Q: The target is a carrier domain-containing protein from Burkholderiales.

Target sequence: MTKEDAVISLLEQFLREEANSHVRELLLGAVSAHGVNPATAQQKFEFNRFEVTLDFLGDIALIEDVLDPTESGEVQLQLAEFVNCLSQNSSSDT

Starting binder: MSEEERRRLRNLGLRIARRIERILRELEKRGIREVLIIMEIPYNPKHDMFTVPYYVYYRDPGGKKLHMLQQYIVIGWEDLSKPSSRLN

Structure prediction before any mutation:
Amino acid sequence: MTKEDAVISLLEQFLREEANSHVRELLLGAVSAHGVNPATAQQKFEFNRFEVTLDFLGDIALIEDVLDPTESGEVQLQLAEFVNCLSQNSSSDT
Amino acid sequence: MSEEERRRLRNLGLRIARRIERILRELEKRGIREVLIIMEIPYNPKHDMFTVPYYVYYRDPGGKKLHMLQQYIVIGWEDLSKPSSRLN
């Protein structure tokens, strides 16, 4: 499996397992709120299995699987790409 | 309050306590001993998810600059029916 395939798989696992409508609204809301009032350089969200860091200075999202401490247990993507992923399937999951 | 609701509240408390312990251990490794944690713990059994914002204020050893960490614990009501699977 290539590193790009591993990145896509981890992101898909997060979206499937943690990112219901509430979580998507929470994360999208945090990005929107930063645009209005940029109070912090980053925010970290601790879910059941995954942790998500929104790094506003670096314009990235970091997703970590806390059950896998290796490099394969994390993925980094552009914040805009993460926002697009959260938005595209907002009605597909409960 | 039902026994199931009481059990889930106890599990919520345990998950919060584990997060606080984790943060205090990391700060202690850096020699930081004076810490203020401000946390808003909403309880509403009608919601599917709990979002617990918390703010950790501290100063470096001997430093005068105040630092603040802004973090969120996000826990599903269903996730509270079982012990945390996370390792310390």

A: All structures and outcomes here are computed, with nothing measured in a lab.

Q: The binder's M49, on its second strand, rests against the target's H22. What's the likely effect of M49W?

A: Likely a loss in binding, so the starting design remains the running best. The mutant cannot be placed on the target with confidence. Tryptophan's large, rigid rings may not fit where methionine can bend.

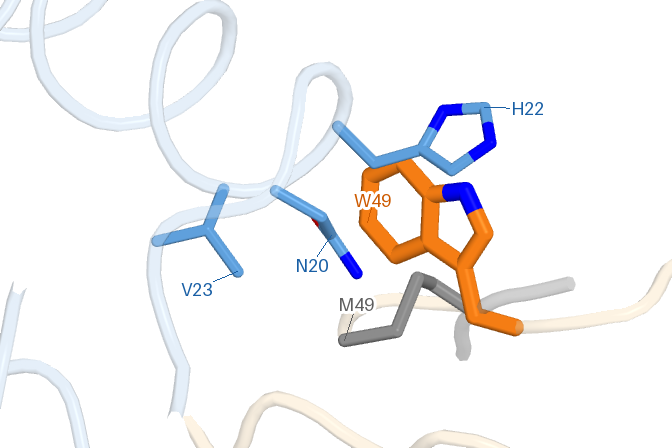
M49W near the target's N20, H22 and V23, with the old side chain gray, the new one orange and target residues blue. Throughout, dashed lines are the polar contacts of just the one model drawn; the discussion ignores those that don't recur across predictions.

Q: I73, on the binder's third strand, only grazes the target's E46. Does the I73E mutant retain less affinity than the running best?

A: Yes, it is predicted to retain less, and the edit is dropped. No dependable complex emerges, plausibly because the new glutamate puts a negative charge beside that of E46.

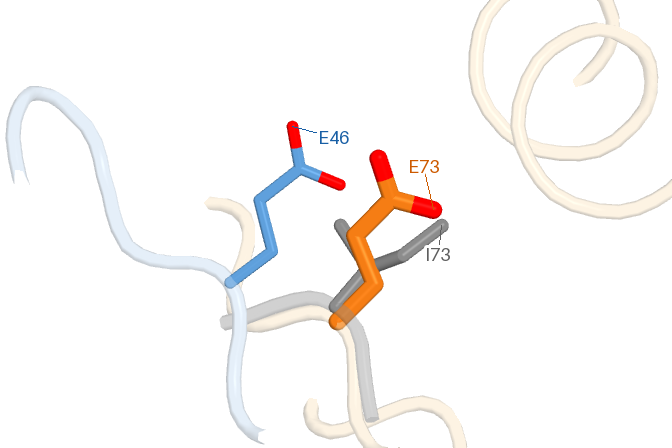
I73E beside the target's E46.

Q: The binder's Y72 lies against the target's Q43 and F45, and its backbone hydrogen-bonds with K44 and E46, pairing the two proteins' strands. Quick sanity check on Y72D: gain, loss, or wash?

A: A predicted loss, so Y72 stays. The mutant's placement is uncertain. Aspartate favors strands poorly, and its charge would probably be ill suited to the nonpolar ring of F45.

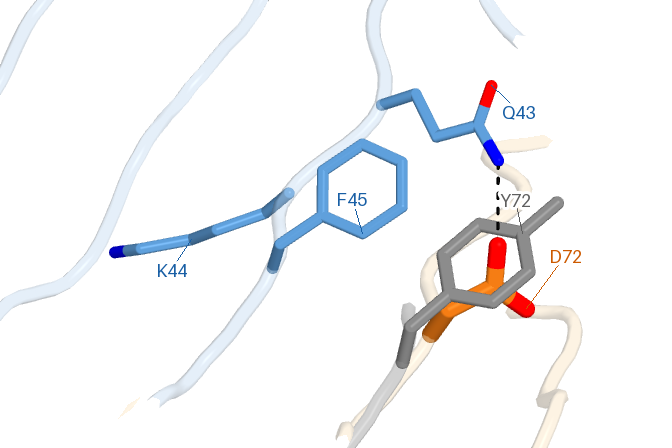
Y72D with the target's Q43, K44 and F45.

Q: L87, in the binder's tail loop, has no lasting contact with the target. Is the L87P mutant a poorer binder than the running best?

A: No, it is predicted to bind better and becomes the running best. P87 makes no lasting contact either, so the contacts don't explain the gain. Proline restricts the backbone and might steady the tail.

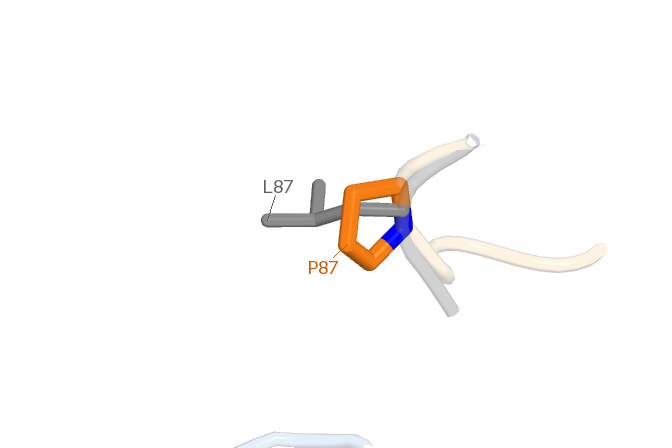
L87P, with no target residue near enough to draw.

Q: The binder's I75, on the third strand, touches the target's N48. True or false: compared with the running best, I75Q changes binding very little.

A: False; predicted binding deteriorates sharply, and I75 is kept. The model finds no convincing arrangement for the pair. Isoleucine's branched, nonpolar side chain may support both the strand and its fit against the target's loop in a way that flexible, polar glutamine cannot.

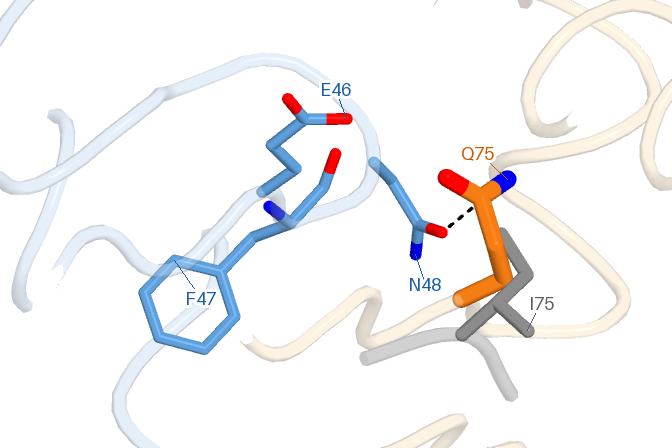
I75Q with the target's E46, F47 and N48.

Q: In the running best, the binder's Y72 touches the target's F45 and makes backbone bonds with K44 and E46. What's the likely effect of Y72V?

A: Likely no real change, so the edit isn't carried forward. V72 keeps those contacts. Elsewhere, the binder's P87 meets the target's V66, while M49 leaves the target's H22 and I75 leaves N48. Valine is nonpolar and well suited to strands, which may be enough here without an aromatic ring.

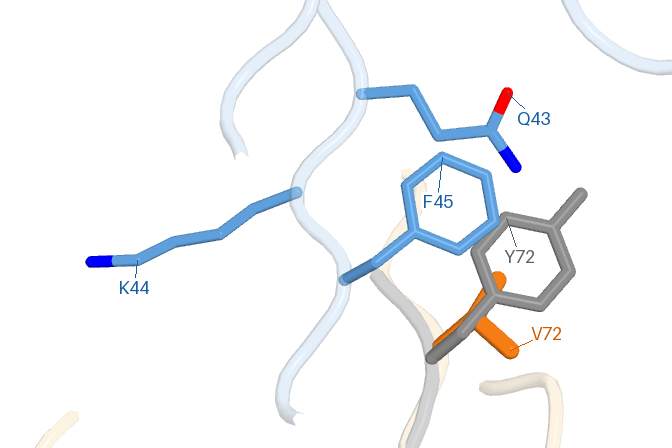
Y72V with the target's Q43, K44 and F45.

Q: The binder's V74, further along that strand, nestles against the target's L26 and F47 and makes a backbone bond with E46. Does V74T retain less affinity than the running best?

A: Yes, far less in the prediction, so V74 stays. The mutant has no reliable docked position. Threonine is nearly valine's shape but swaps a methyl for a hydroxyl, and burying that polar group against leucine and phenylalanine is probably costly.

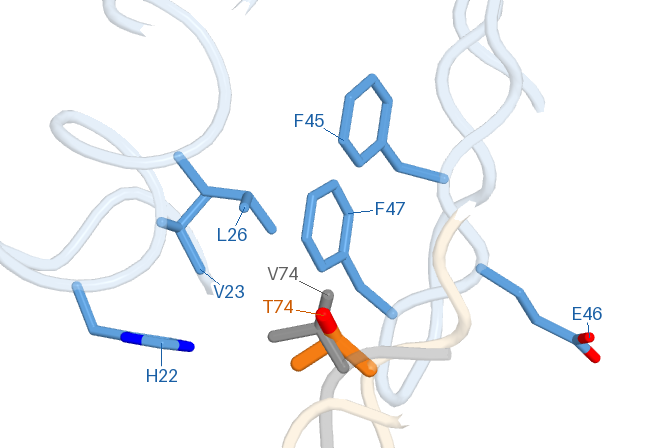
V74T among the target's H22, V23, L26, F45, E46 and F47.

Q: Q70, on the binder's third strand, leans on the target's Q43. Is Q70N a gain, a loss, or a wash?

A: A predicted loss, and it is set aside. How the mutant would sit is unclear. Asparagine keeps the amide but is a carbon shorter and less at home in strands, so either reach or backbone preference could be responsible.

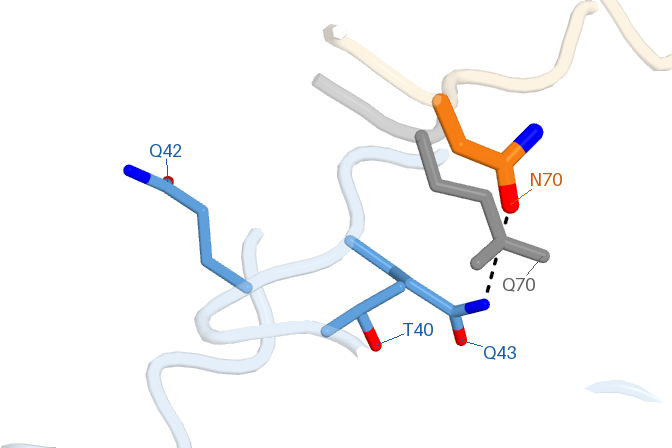
Q70N with the target's T40, Q42 and Q43.

Q: R15, on the binder's first helix, hydrogen-bonds to the target's N48. Is R15A a poorer binder than the running best?

A: Yes, a poorer one by prediction, so it is dropped. There is no trustworthy complex to inspect, but alanine's side chain cannot form that hydrogen bond, which may account for the loss.

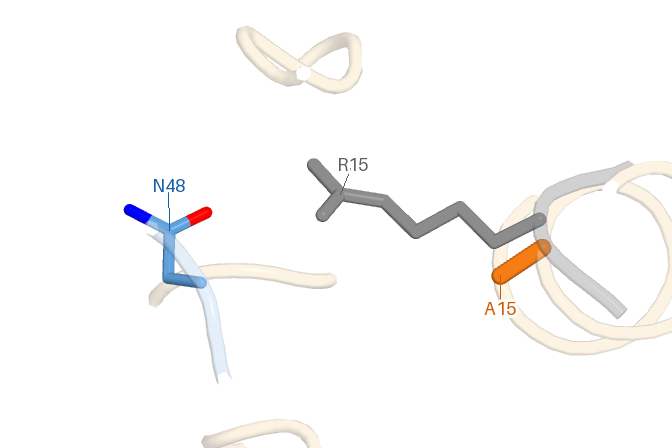
R15A near the target's N48.

Q: Take the same binder arginine, with its bond to the target's N48. True or false: R15K changes binding very little.

A: False; modelled binding deteriorates greatly, and R15 remains. Again the placement is doubtful. Lysine keeps the positive charge, so the position seems to need arginine's reach or its flat, hydrogen-bonding tip. Why lysine fares worse than alanine is unexplained.

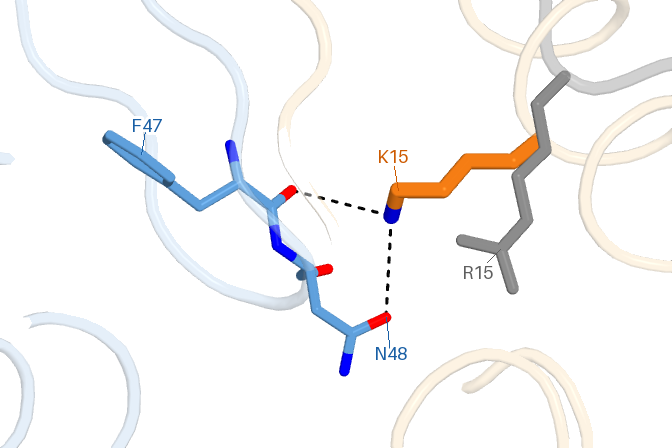
R15K near the target's F47 and N48.

Q: S85, in the binder's tail loop, makes no consistent contact with the target. What's the likely effect of S85P?

A: Likely a large gain in binding, and this mutant, which also carries L87P, becomes the running best. P85 settles against the target's N48, and the binder's R22 switches its salt bridge from the target's E51 to E46. Proline probably adds a contact surface while stiffening the tail around the binder's R86.

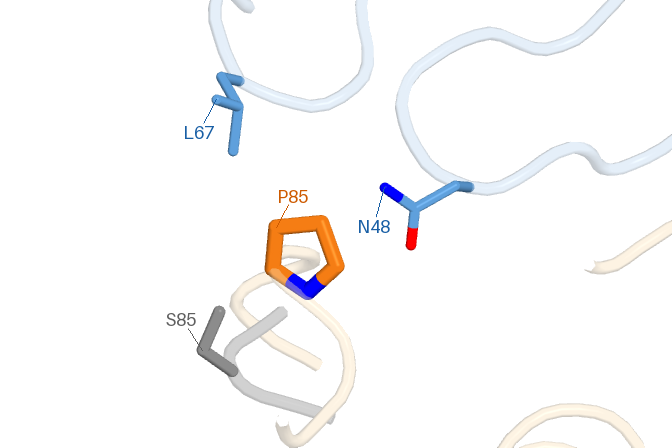
S85P with the target's N48 and L67.

Q: The binder's M49 now touches both H22 and V23 on the target's helix. Does M49I retain less affinity than the running best?

A: No, it is expected to retain about the same, and M49 stays. I49 only brushes the target's N20, H22 and V23, and the binder's T51 loses its hydrogen bond to H22. Close packing at position 49 seems to matter little.

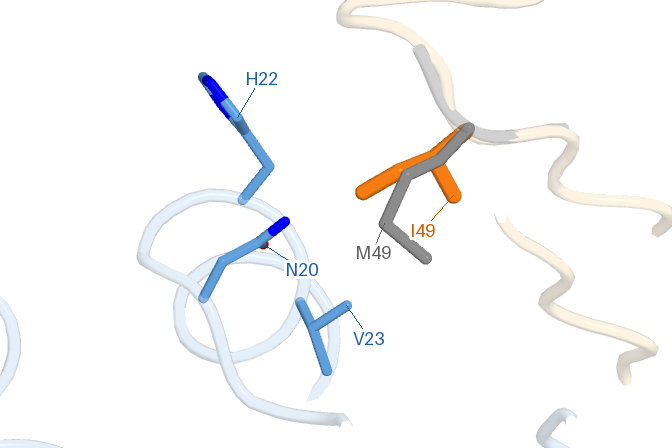
M49I with the target's N20, H22 and V23.

Q: Starting again from the binder's M49 against the target's H22 and V23, is M49T a gain, a loss, or a wash?

A: A predicted wash, leaving the running best unchanged. T49 keeps only the H22 contact. This position appears to accept smaller side chains, polar or not, which fits bulk being the trouble with tryptophan.

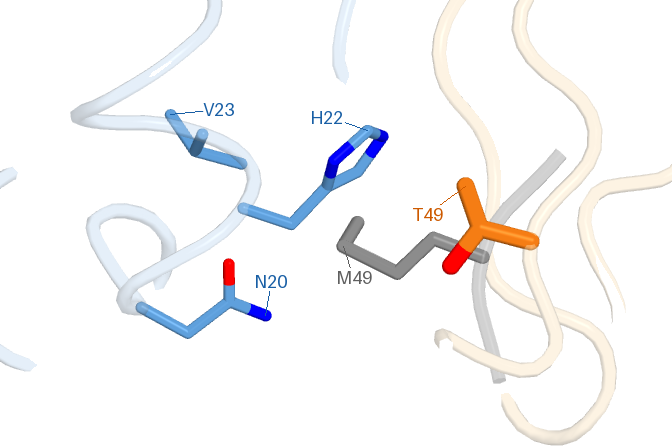
M49T with the target's N20, H22 and V23.

Q: H47, in a binder loop, rests on the target's H22. Is H47S a poorer binder than the running best?

A: Yes, it is predicted to be poorer, so H47 is kept. S47 no longer holds contact with the target, and the binder's T51 loses its bond to H22. That bond also disappears with M49I at no clear cost, so the missing histidine ring is the likelier cause.

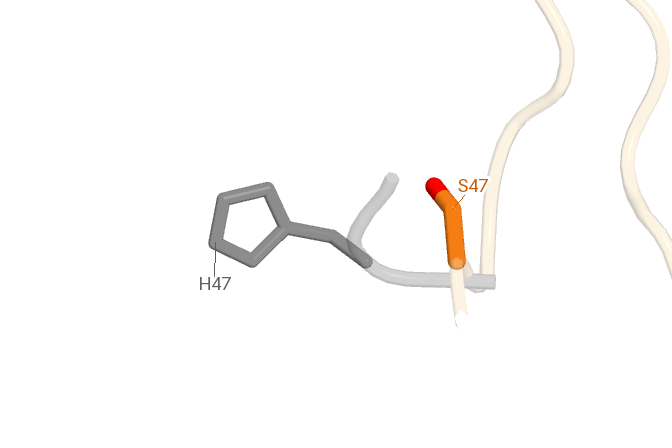
H47S, with the old binder overlaid on the new pose and no target residue near enough to draw.

Q: R86, in the binder's tail, forms salt bridges with the target's E46 and E51 and touches V66. True or false: R86Y changes binding very little.

A: False; computed binding deteriorates, and R86 stays. Y86 lies against all three residues and hydrogen-bonds to the target's backbone at F47 and F50. The binder's R18 picks up a salt bridge to E46, while its R22 moves from E46 to E51 and comes near the target's like-charged K44. The new contacts apparently don't make up for removing a positive charge between two glutamates.

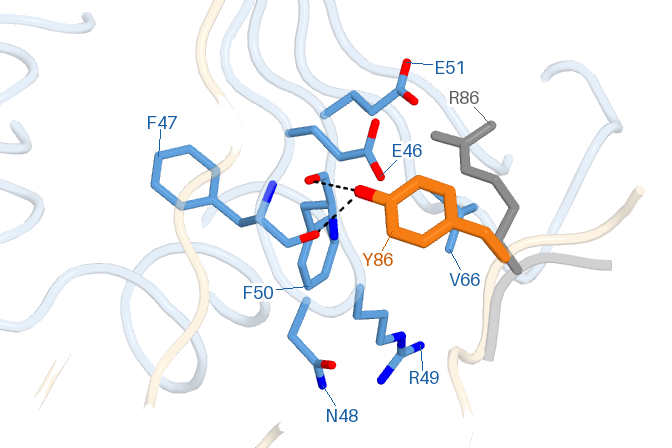
R86Y among the target's E46, F47, N48, R49, F50, E51 and V66.

Q: The binder's I73 still makes only glancing contact with the target's E46. What's the likely effect of I73L?

A: Likely a gain in binding, making this the running best. L73 sits more fully against E46. The binder's Q70 gains a backbone bond with the target's K44, and its R19 is no longer close to that lysine's like charge. Leucine branches further from the backbone and may reach E46 better, without the repulsion expected from glutamate.

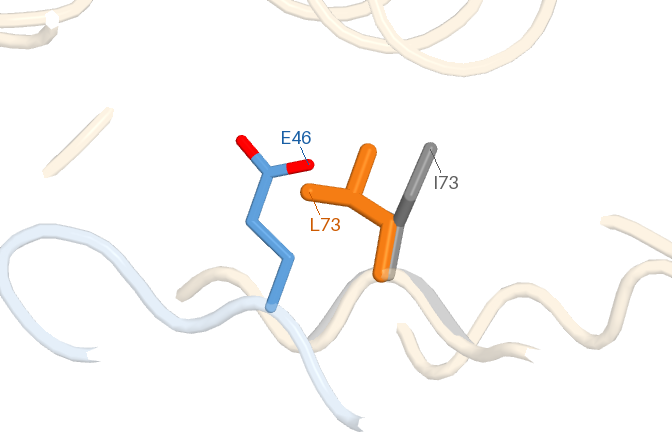
I73L beside the target's E46.

Q: The binder's Y72 still touches the target's F45, with backbone bonds to K44 and E46. Does Y72M retain less affinity than the running best?

A: Yes, less is predicted, so Y72 remains. M72 keeps those contacts and also reaches the target's L26. The binder's Q70 gains a hydrogen bond to the target's T40, while its Q71 loses touch with K44. The contacts offer no clear explanation, though flexible methionine may brace the strand less well than tyrosine or valine.

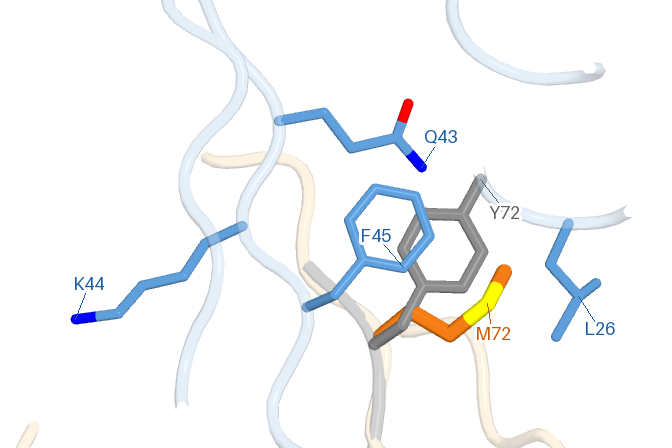
Y72M with the target's L26, Q43, K44 and F45.

Q: M68, on the binder's third strand, touches the target's T40. Quick check on M68E: gain, loss, or wash?

A: A wash in the prediction, so it isn't adopted. E68 still touches T40, and the binder's Q70 gains a hydrogen bond to the target's Q43. The position is probably exposed enough to tolerate a charge.

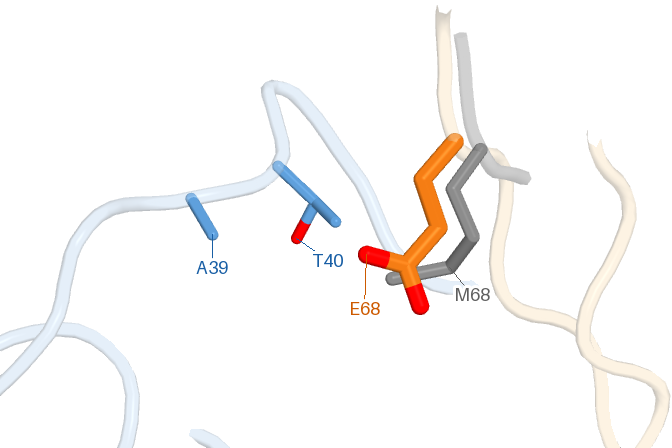
M68E near the target's A39 and T40.

Q: Which design comes out best overall?

A: The one carrying L87P, S85P and I73L. Its modelled interface is confident, and it is predicted to bind far better than the start.

Final binder: MSEEERRRLRNLGLRIARRIERILRELEKRGIREVLIIMEIPYNPKHDMFTVPYYVYYRDPGGKKLHMLQQYLVIGWEDLSKPSPRPN

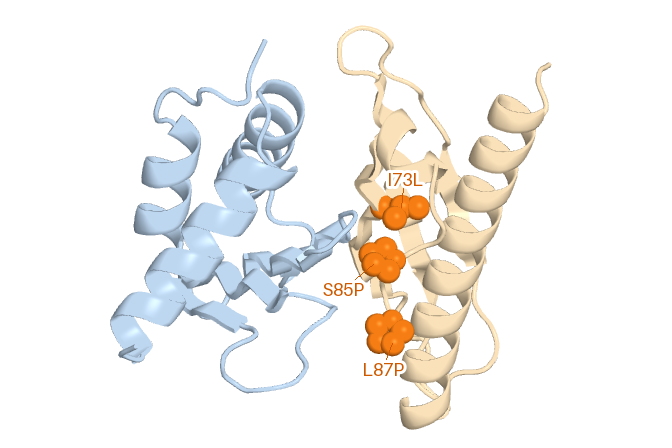
The whole final complex, with the target pale blue, the binder pale orange and side chains that differ from the start as orange spheres.

Q: What does this target want from a binder?

A: The predictions favor a binder strand that pairs with the target's backbone at K44 and E46 and carries nonpolar side chains. That means valine at binder position 74 against the target's L26 and F47, isoleucine at 75 by F47 and N48, tyrosine or valine at 72 against F45, and leucine at 73 against E46. Position 70 prefers glutamine to asparagine.

Around that strand, they favor arginine at 15 for the target's N48, arginine at 86 for E46 and E51, and histidine at 47 against H22. The binder's R19 and R22 also pair with that acidic patch, though neither is edited. Prolines at 85 and 87 both help, perhaps by steadying the tail.

The predictions argue against polar replacements at 74 and 75, acids at 72 and 73, methionine at 72, and even lysine at 15. Positions 49 and 68 look more forgiving, apart from tryptophan at 49. Extra contacts alone are no guide, as R86Y and Y72M both add some and are predicted to bind less well.